# Side-chain swaps in a minibinder against ribonuclease VapC

Target, bacterial ribonuclease VapC: MILLDTCALVFDALAPERLSAEALRAIEEGEENGSLACCDISLWEIAMLVAKGRLDPGTDALSFLKLVLASRVIRPLPITPEIAEISANDALFAHHDPADRIIAATALHHGGPLVTCDQALQTVKGLKIIW

Starting binder: NDEDDRRYLAEVLKRLSRESIFAVLSRLFDPEAAQILFDGIFASDDADKARESFLRKANANGYDGEKLFRLVVRLLLRELEAE

Co-folded model of the target and the binder:
């Protein structure tokens, strides 16, 4: 499983030239293997960015989210009780916002790498980053 | 890139049925929007003219046609690979 964070989803959909070469290879390989996923909180983050006028996907948020998931066969993963517990661990996440905690905890729980441009997540123990 | 997307559209138009393309668009858009975008794609047999028609129809209906075209083509190629 390869987990995409919110920025990776947006870049792949709207500005793939902003993906690193390693990130793009991981996305393409994960698509071929049927192993692409995201955390369901990223769907909410994208919807909020569109509603606030901070992201212009060129369509309504619902159509955009459906296109993002369908075009790369991305499986949205739920926040589980186990993931929620991991995300609350200040030993891992003392200075990370709630969305970053949940996304990183989802990657840790499933044991897959996280595709992200956020260098702050590189300090999270046990988290494999692709960028 | 724009040139790759045109080539991919040509392949999609050659190999996917009209019914399959409409079904894909209907999964993502409400019925009116799906029909508008479908009509744009099939306004011409020529991929360059079909792309231009799609952009024109999409832009006229409140979309950013350039952003939408890339994702729609990616999705249609995915549907082609499933066949």
């Amino acid at each position: 499983m390869i987990l995409l964070d919110t920025c990776a989803l947006v870049f792949d959909a709207l500005a793939p030239e902003r993906l690193s070469a390693e990130a793009l290879r991981a996305i393409e390989e994960g698509e071929e293997n049927g192993s692409l996923a995201c955390c369901d909180i990223s769907l909410w983050e994208i919807a909020m960015l569109v509603a606030k006028g901070r992201l212009d996907p060129g369509t309504d948020a619902l159509s955009f989210l459906k296109l993002v998931l369908a075009s790369r066969v991305i499986r949205p993963l739920p926040i589980t009780p186990e993931i929620a517990e991991i995300s609350a661990n200040d030993a891992l996440f003392a200075h990370h916002d709630p969305a970053d905690r949940i996304i990183a905890a989802t990657a840790l729980h499933h044991g897959g790498p996280l595709v992200t441009c956020d260098q702050a997540l590189q300090t999270v123990k046990g988290l494999k980053i692709i960028w | 890139n724009d040139e790759d997307d045109r080539r991919y559209l040509a392949e999609v138009l050659k190999r996917l049925s009209r019914e399959s393309i409409f079904a894909v668009l209907s999964r993502l858009f409400d019925p009116e929007a799906a029909q508008i975008l479908f009509d744009g794609i099939f306004a011409s047999d020529d991929a360059d003219k079909a792309r231009e028609s799609f952009l024109r129809k999409a832009n006229a209906n409140g979309y950013d046609g350039e952003k939408l075209f890339r994702l729609v083509v990616r999705l249609l190629l995915r549907e082609l690979e499933a066949e």

Every structure and binding outcome here is computed, not measured.

## Asp4Arg

Problem. Binder Asp4, in helix 1, has no steady target contact. Does reversing its charge matter?

Solution. This mutant is predicted to bind far better and becomes the incumbent, the design to build on. Arg4 makes no steady contact either. Elsewhere, binder Leu68 gains packing against target Thr59, while binder Arg74 and Leu75 lose theirs against target Arg72 and Ser71, respectively. These shifts do not readily explain the gain.

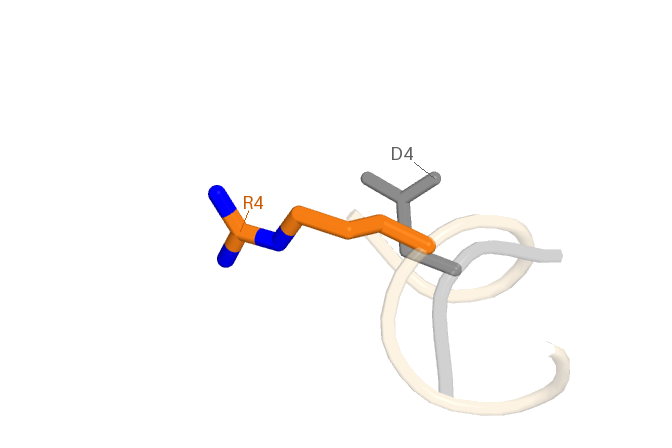
Asp4Arg, old side chain gray and new orange, with no target residue (otherwise blue) near enough to draw. Only one of the repeated predictions is pictured each time, with dashes for its possible hydrogen bonds; the discussion ignores those that don't recur across predictions.

## Arg27Asp

Problem. Binder Arg27, in helix 2, grazes target Lys66. How does aspartate compare?

Solution. It is expected to reduce affinity, so arginine stays. Asp27 makes a backbone hydrogen bond to target Lys66, and binder Leu75 regains target Ser71. The contacts leave the loss unexplained, though aspartate's low helix propensity may contribute.

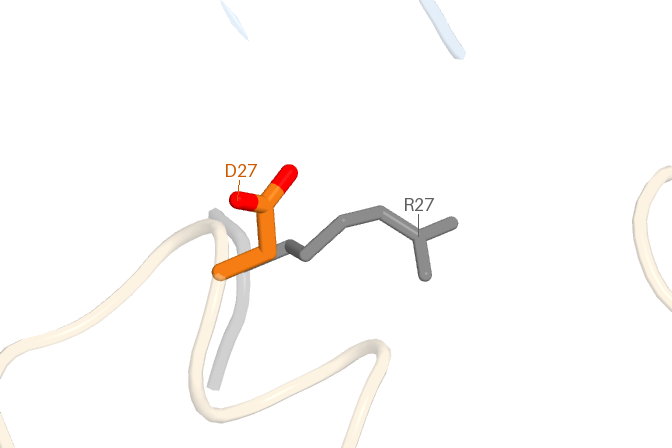
Arg27Asp, with no target residue near enough to draw.

## Leu75Ala

Problem. Binder Leu75, in helix 5, rests against target Ala70. What follows from trimming it to alanine?

Solution. The swap is predicted to stabilize the complex and is kept. Ala75 only brushes target Ala70 and Ser71. Binder Arg27 and Arg70 gain backbone-mediated hydrogen bonds to target Lys66 and Asp12, respectively, while binder Arg74 loses its hydrogen bond and salt bridge to that aspartate. A smaller side chain may let the helices settle together.

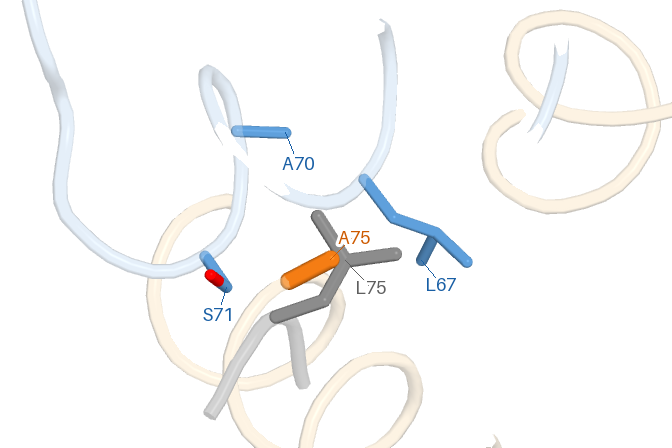
Leu75Ala beside target Leu67, Ala70 and Ser71.

## Arg74Ala

Problem. Binder Arg74, in helix 5, touches target Ser71 and lies near the like charge of target Arg72. What does alanine do here?

Solution. Predicted binding is about the same, and the incumbent stands. Ala74 still touches target Ser71. Perhaps arginine's benefits and its charge repulsion roughly cancel.

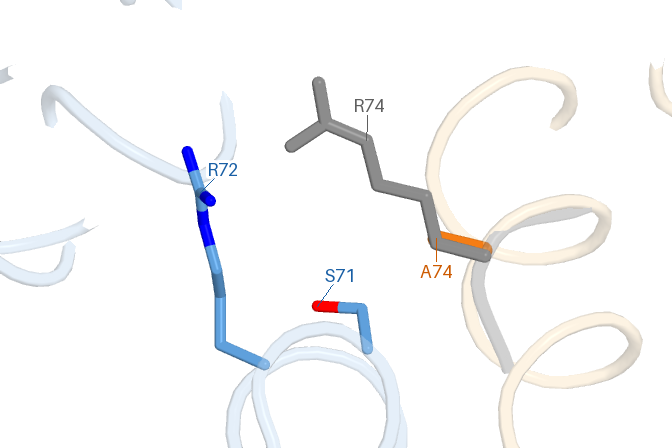
Arg74Ala with target Ser71 and Arg72.

## Lys67Gln, Arg70Lys, Leu71Val and Ala75Gln

Problem. In helix 5, binder Lys67 bonds to target Asp56 and touches Leu14 and Pro57. Binder Arg70 hydrogen-bonds to the target backbone, binder Leu71 meets target Ala13, Phe64 and Leu67, and binder Ala75 skims target Ala70 and Ser71. How do these four swaps fare together?

Solution. The mutant is far inferior by the score and is dropped. It cannot be placed reliably on the target, so its contacts are unknown, and this result alone singles out no swap.

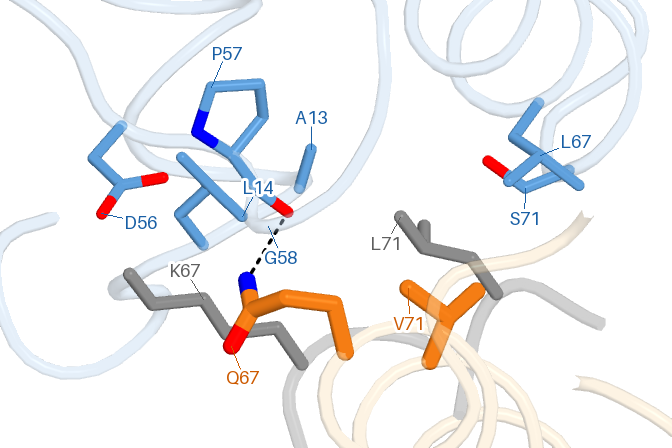
Lys67Gln and Leu71Val among target residues including Ala13, Leu14, Asp56 and Leu67.

## Ala75Gln

Problem. Binder Ala75 lightly touches target Ala70 and Ser71. What does glutamine do on its own?

Solution. It is predicted to destabilize the complex greatly, so alanine remains. Gln75 meets target Ala70 and hydrogen-bonds to the Ser71 backbone, while binder Arg74 regains its salt bridge to target Asp12. The added contacts do not account for the loss; confining a larger, polar group here may be costly.

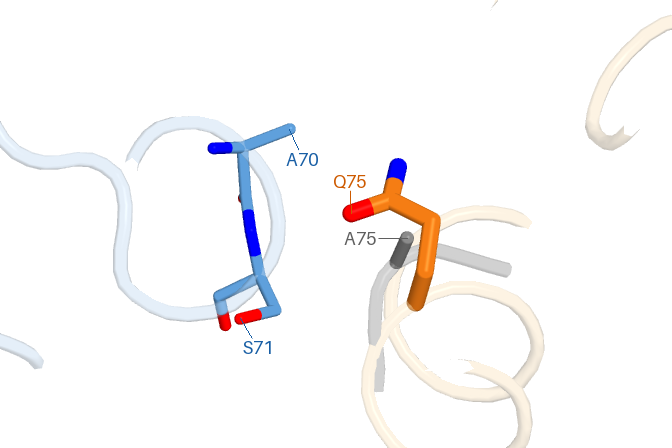
Ala75Gln against target Ala70 and Ser71.

## Ile21Gln, Leu28Phe, Ala47Pro and Ala75Val

Problem. Binder Ile21 (helix 2) and Ala47 (helix 4) lack steady target contacts. Binder Leu28 (helix 2) lies against target Lys66 and Leu67, with a backbone hydrogen bond to Ser63, and binder Ala75 grazes the same target helix. What is the combined effect?

Solution. Expected affinity hardly moves, and none of the swaps is kept. Phe28 additionally reaches target Ala70, Val75 packs against target Leu67, Ala70 and Ser71, and the other two remain unengaged. Modest nonpolar growth seems tolerated, although opposing effects could be hidden.

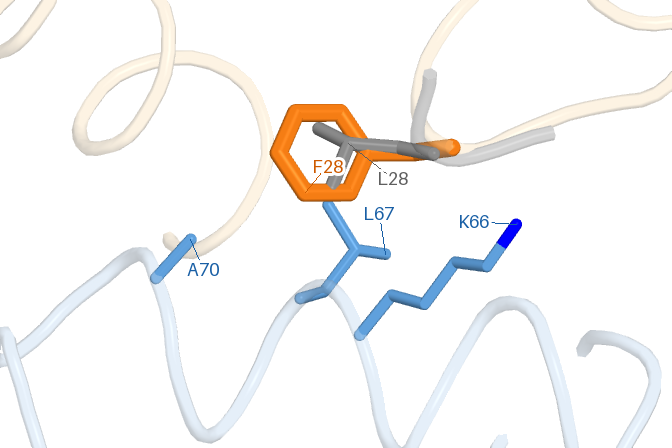
Leu28Phe with target Lys66, Leu67 and Ala70.

## Arg27Gln, Tyr63Val, Leu71Phe and Arg74Lys

Problem. Binder Arg27, loop residue Tyr63 and Arg74 contact target Lys66, Thr59 and Ser71, respectively. Binder Leu71 occupies the nonpolar patch of target Ala13, Phe64 and Leu67. What happens when all four change?

Solution. The mutant is predicted to bind far worse and is set aside. No dependable binding arrangement emerges. Phenylalanine might crowd the patch, or valine might undersupply the loop's packing, but neither swap is isolated.

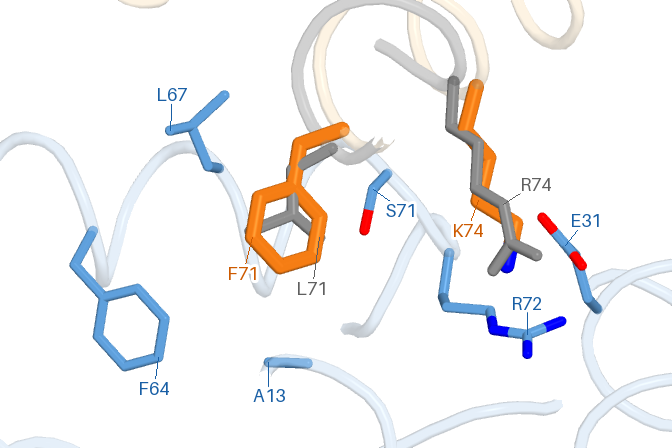
Leu71Phe and Arg74Lys near target Ala13, Glu31, Phe64, Leu67, Ser71 and Arg72.

## Leu68Gln

Problem. Binder Leu68, in helix 5, leans on target Thr59. How does a polar side chain of similar size perform?

Solution. A large reduction in affinity is expected, and leucine stays. Gln68 still touches target Thr59 and adds a hydrogen bond to the target's Pro57 backbone. That bond probably cannot repay the cost of taking an amide out of water.

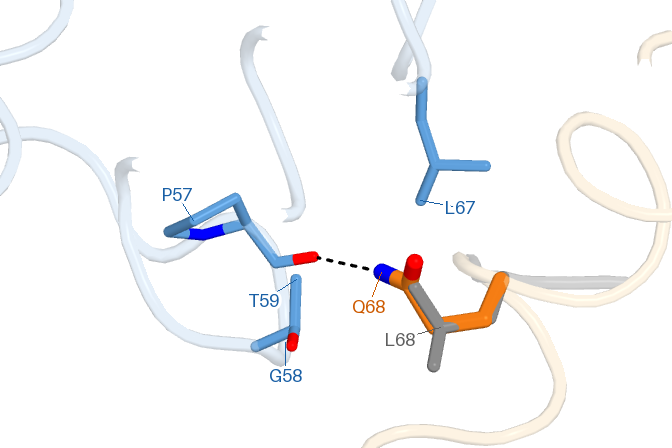
Leu68Gln beside target Pro57, Gly58, Thr59 and Leu67.

## Asp64Leu

Problem. Binder loop residue Asp64 sits against target Gly58, their backbones joined by a hydrogen bond. What does leucine change?

Solution. By the score, this mutant is far inferior, and it is discarded. Leu64 preserves both contacts, but binder Lys67 loses its salt bridge to target Asp56. The aspartate may position that lysine or support the start of helix 5.

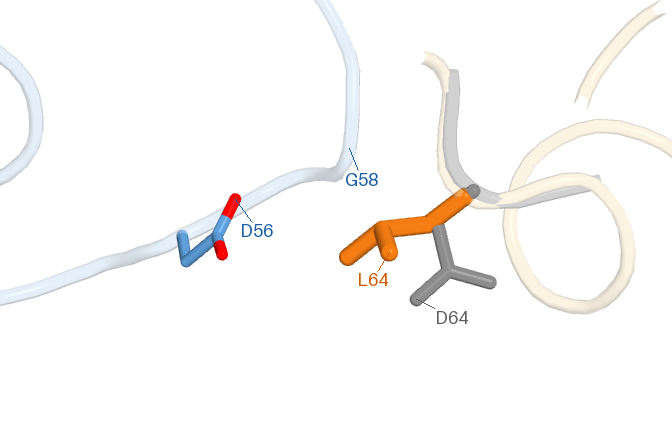
Asp64Leu with target Asp56 and Gly58.

## Lys67Leu

Problem. Binder Lys67 packs against target Leu14 and Pro57, forms a salt bridge with target Asp56 and hydrogen-bonds to its backbone. How does leucine compare?

Solution. The swap is predicted to destabilize the complex severely and is not kept. The new leucine retains the packing but neither polar bond. Binder Arg70 also loses target Asp12, and binder Leu71 loses target Ala13 and Phe64. Lysine's charged tip apparently anchors this stretch of helix.

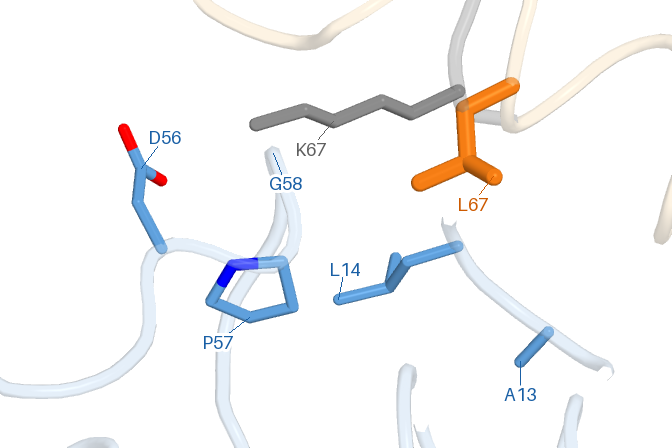
Lys67Leu among target Ala13, Leu14, Asp56, Pro57 and Gly58.

## Arg27Tyr

Problem. Binder Arg27 now has a backbone hydrogen bond to target Lys66. What does an aromatic ring do here?

Solution. The mutant is about level by the score, so the incumbent remains. Tyr27 keeps the bond and adds packing against that lysine, while binder Ala75 settles on target Ala70. Positive charge appears unnecessary at position 27.

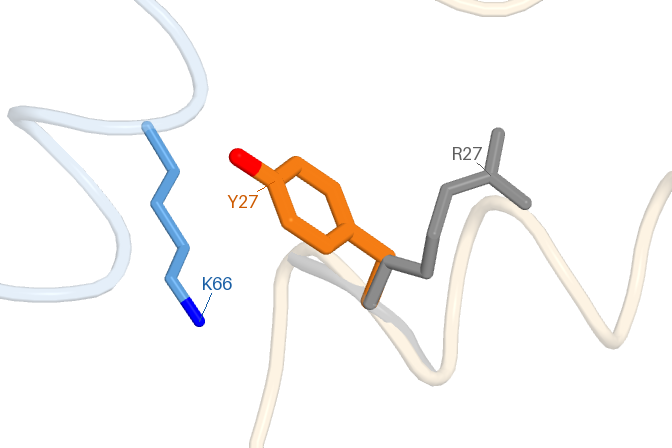
Arg27Tyr next to target Lys66.

## Arg70Glu

Problem. Binder Arg70 hydrogen-bonds to the backbone of target Asp12 and Ala13 and rests on Pro16. What comes of reversing its charge?

Solution. The mutant is predicted to bind worse, and arginine is retained. Glu70 holds no steady target contact, although binder Arg74 recovers its salt bridge with target Asp12. The likely cause is that glutamate cannot donate hydrogen bonds to backbone carbonyls.

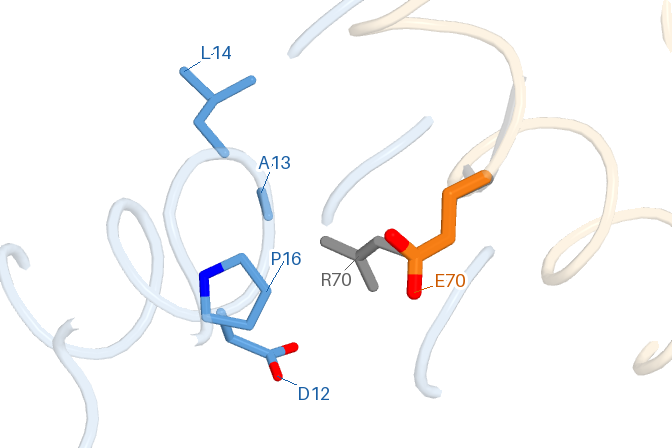
Arg70Glu with target Asp12, Ala13, Leu14 and Pro16.

## Phe29Thr

Problem. Binder Phe29, in a loop, covers target Ser63 and Leu67. How does threonine fare?

Solution. It is expected to reduce affinity, so phenylalanine stays. Thr29 reaches only target Ser63, and binder Leu28 loses its hydrogen bond to that serine. New packing by binder Leu28, Val72 and Ala75 seemingly cannot replace the ring's broad nonpolar surface.

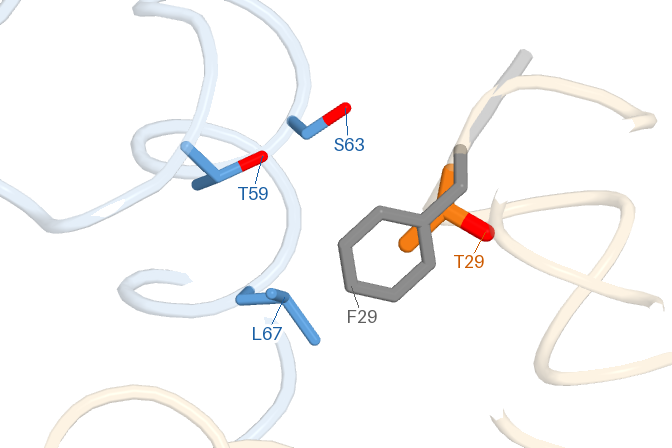
Phe29Thr beside target Thr59, Ser63 and Leu67.

## Ser20Asp, Leu37Phe, Arg78Lys and Glu83Gln

Problem. Binder Arg78, in helix 5, touches target Val73 and forms a salt bridge with target Glu31. Binder Ser20 (helix 2), Leu37 (helix 3) and the terminal Glu83 have no lasting target contacts. What do these swaps yield?

Solution. Together they are expected to enhance affinity, and all enter the incumbent. Lys78 keeps arginine's contacts, the other three still have none, and binder Ala75 now packs against target Ala70. The contacts offer little explanation, and no single swap can be credited.

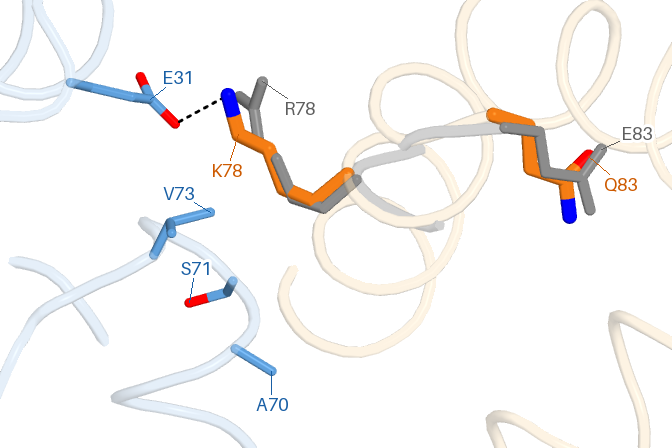
Arg78Lys and Glu83Gln, shown with target Glu31, Ala70, Ser71 and Val73.

## Tyr63Ile

Problem. Binder Tyr63 lies against target Thr59, loop to loop. What is the effect of isoleucine?

Solution. This mutant is predicted to bind far worse, and tyrosine remains. Ile63 only skims target Gly58 and Thr59. Binder Lys67 loses target Leu14, although binder Leu71 and Val72 gain packing. The shorter, branched side chain probably lacks the ring's reach.

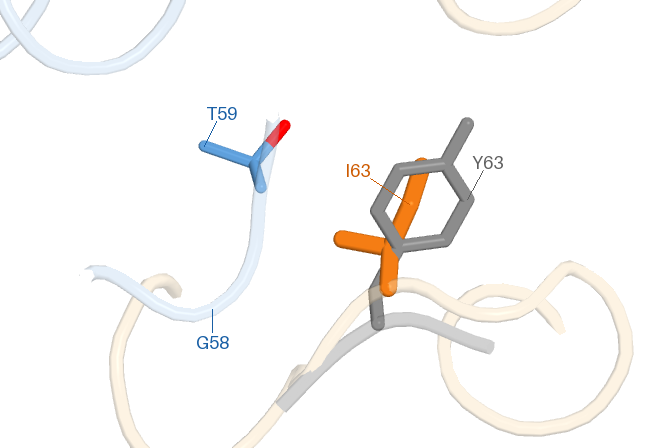
Tyr63Ile near target Gly58 and Thr59.

## Arg15Lys

Problem. Binder Arg15, in helix 1, makes no steady target contact. Does lysine make a difference?

Solution. Predicted affinity is essentially unchanged, and the swap is not adopted. Lys15 is likewise unengaged, and conserving the charge presumably disturbs little.

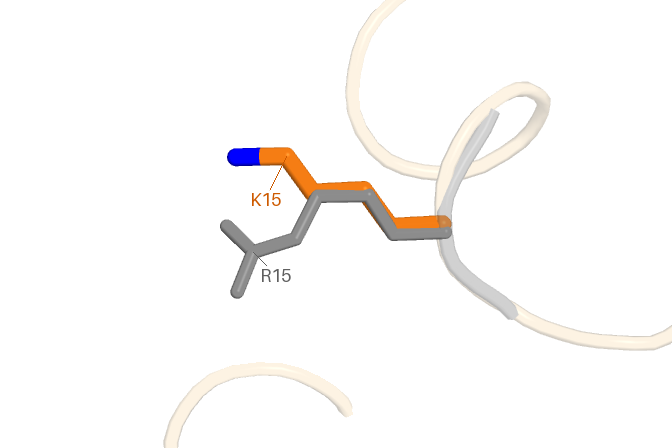
Arg15Lys, with no target residue close enough to show.

## Arg27Trp, Leu28Tyr, Leu71Phe and Val72Met

Problem. Binder Arg27 and Leu28 together engage target Ser63, Lys66 and Leu67. In helix 5, binder Leu71 sits on the nonpolar patch and Val72 brushes target Leu67. What results from larger side chains at all four?

Solution. They are predicted to destabilize the complex greatly, and the incumbent stands. No trustworthy placement is found. Crowding is plausible, and Leu71Phe also appears in an earlier large loss, but it is never tested alone.

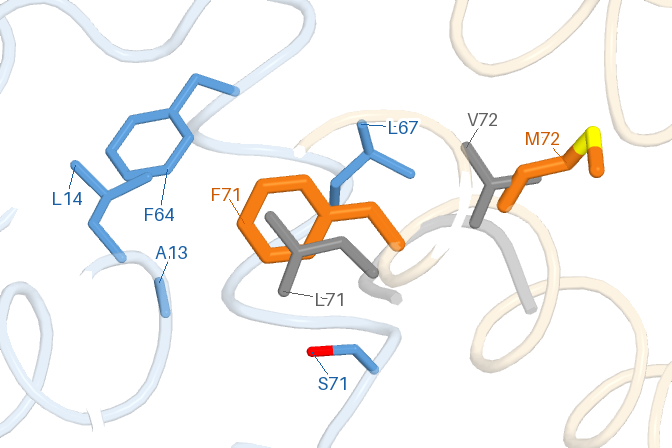
Leu71Phe and Val72Met with target Ala13, Leu14, Phe64, Leu67 and Ser71.

## The final design and what VapC wants

The best design carries Asp4Arg, Ser20Asp, Leu37Phe, Leu75Ala, Arg78Lys and Glu83Gln. It is predicted to bind far better than the start, with a confidently modelled interface.

Final binder: NDERDRRYLAEVLKRLSREDIFAVLSRLFDPEAAQIFFDGIFASDDADKARESFLRKANANGYDGEKLFRLVVRALLKELEAQ

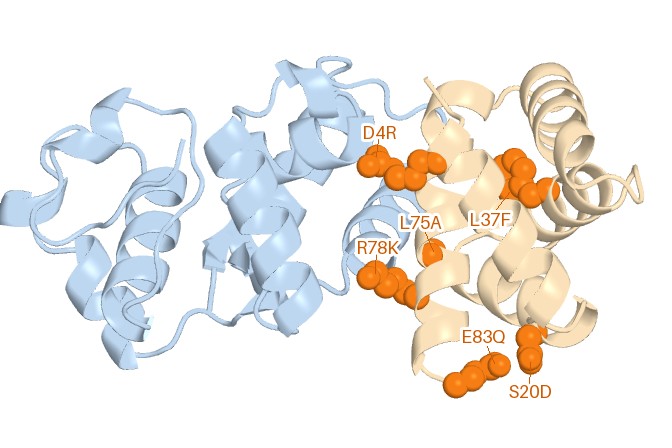
The final complex, target pale blue and binder pale orange, with side chains that differ from the start as orange spheres.

The predictions favor a binder with positive side chains along helix 5: Lys67 for target Asp56, Arg70 for the backbone of target Asp12 and Ala13, and lysine or arginine at 78 for target Glu31. Facing the target loop around Gly58 and Thr59, they favor binder Tyr63, Asp64 and nonpolar Leu68. Binder Leu28, Phe29 and Leu71 supply nonpolar packing around target Leu67, and binder position 75 does best when small.

They disfavor glutamine at binder positions 68 and 75, acidic residues at 27 and 70, leucine at 64 and 67, and the smaller replacements tried for the rings at 29 and 63. Every mutant altering binder Leu71 is predicted to bind far worse, though each carries other swaps. Added contacts alone do not ensure better predicted binding, and a residue outside the interface, such as binder Arg4, can matter greatly.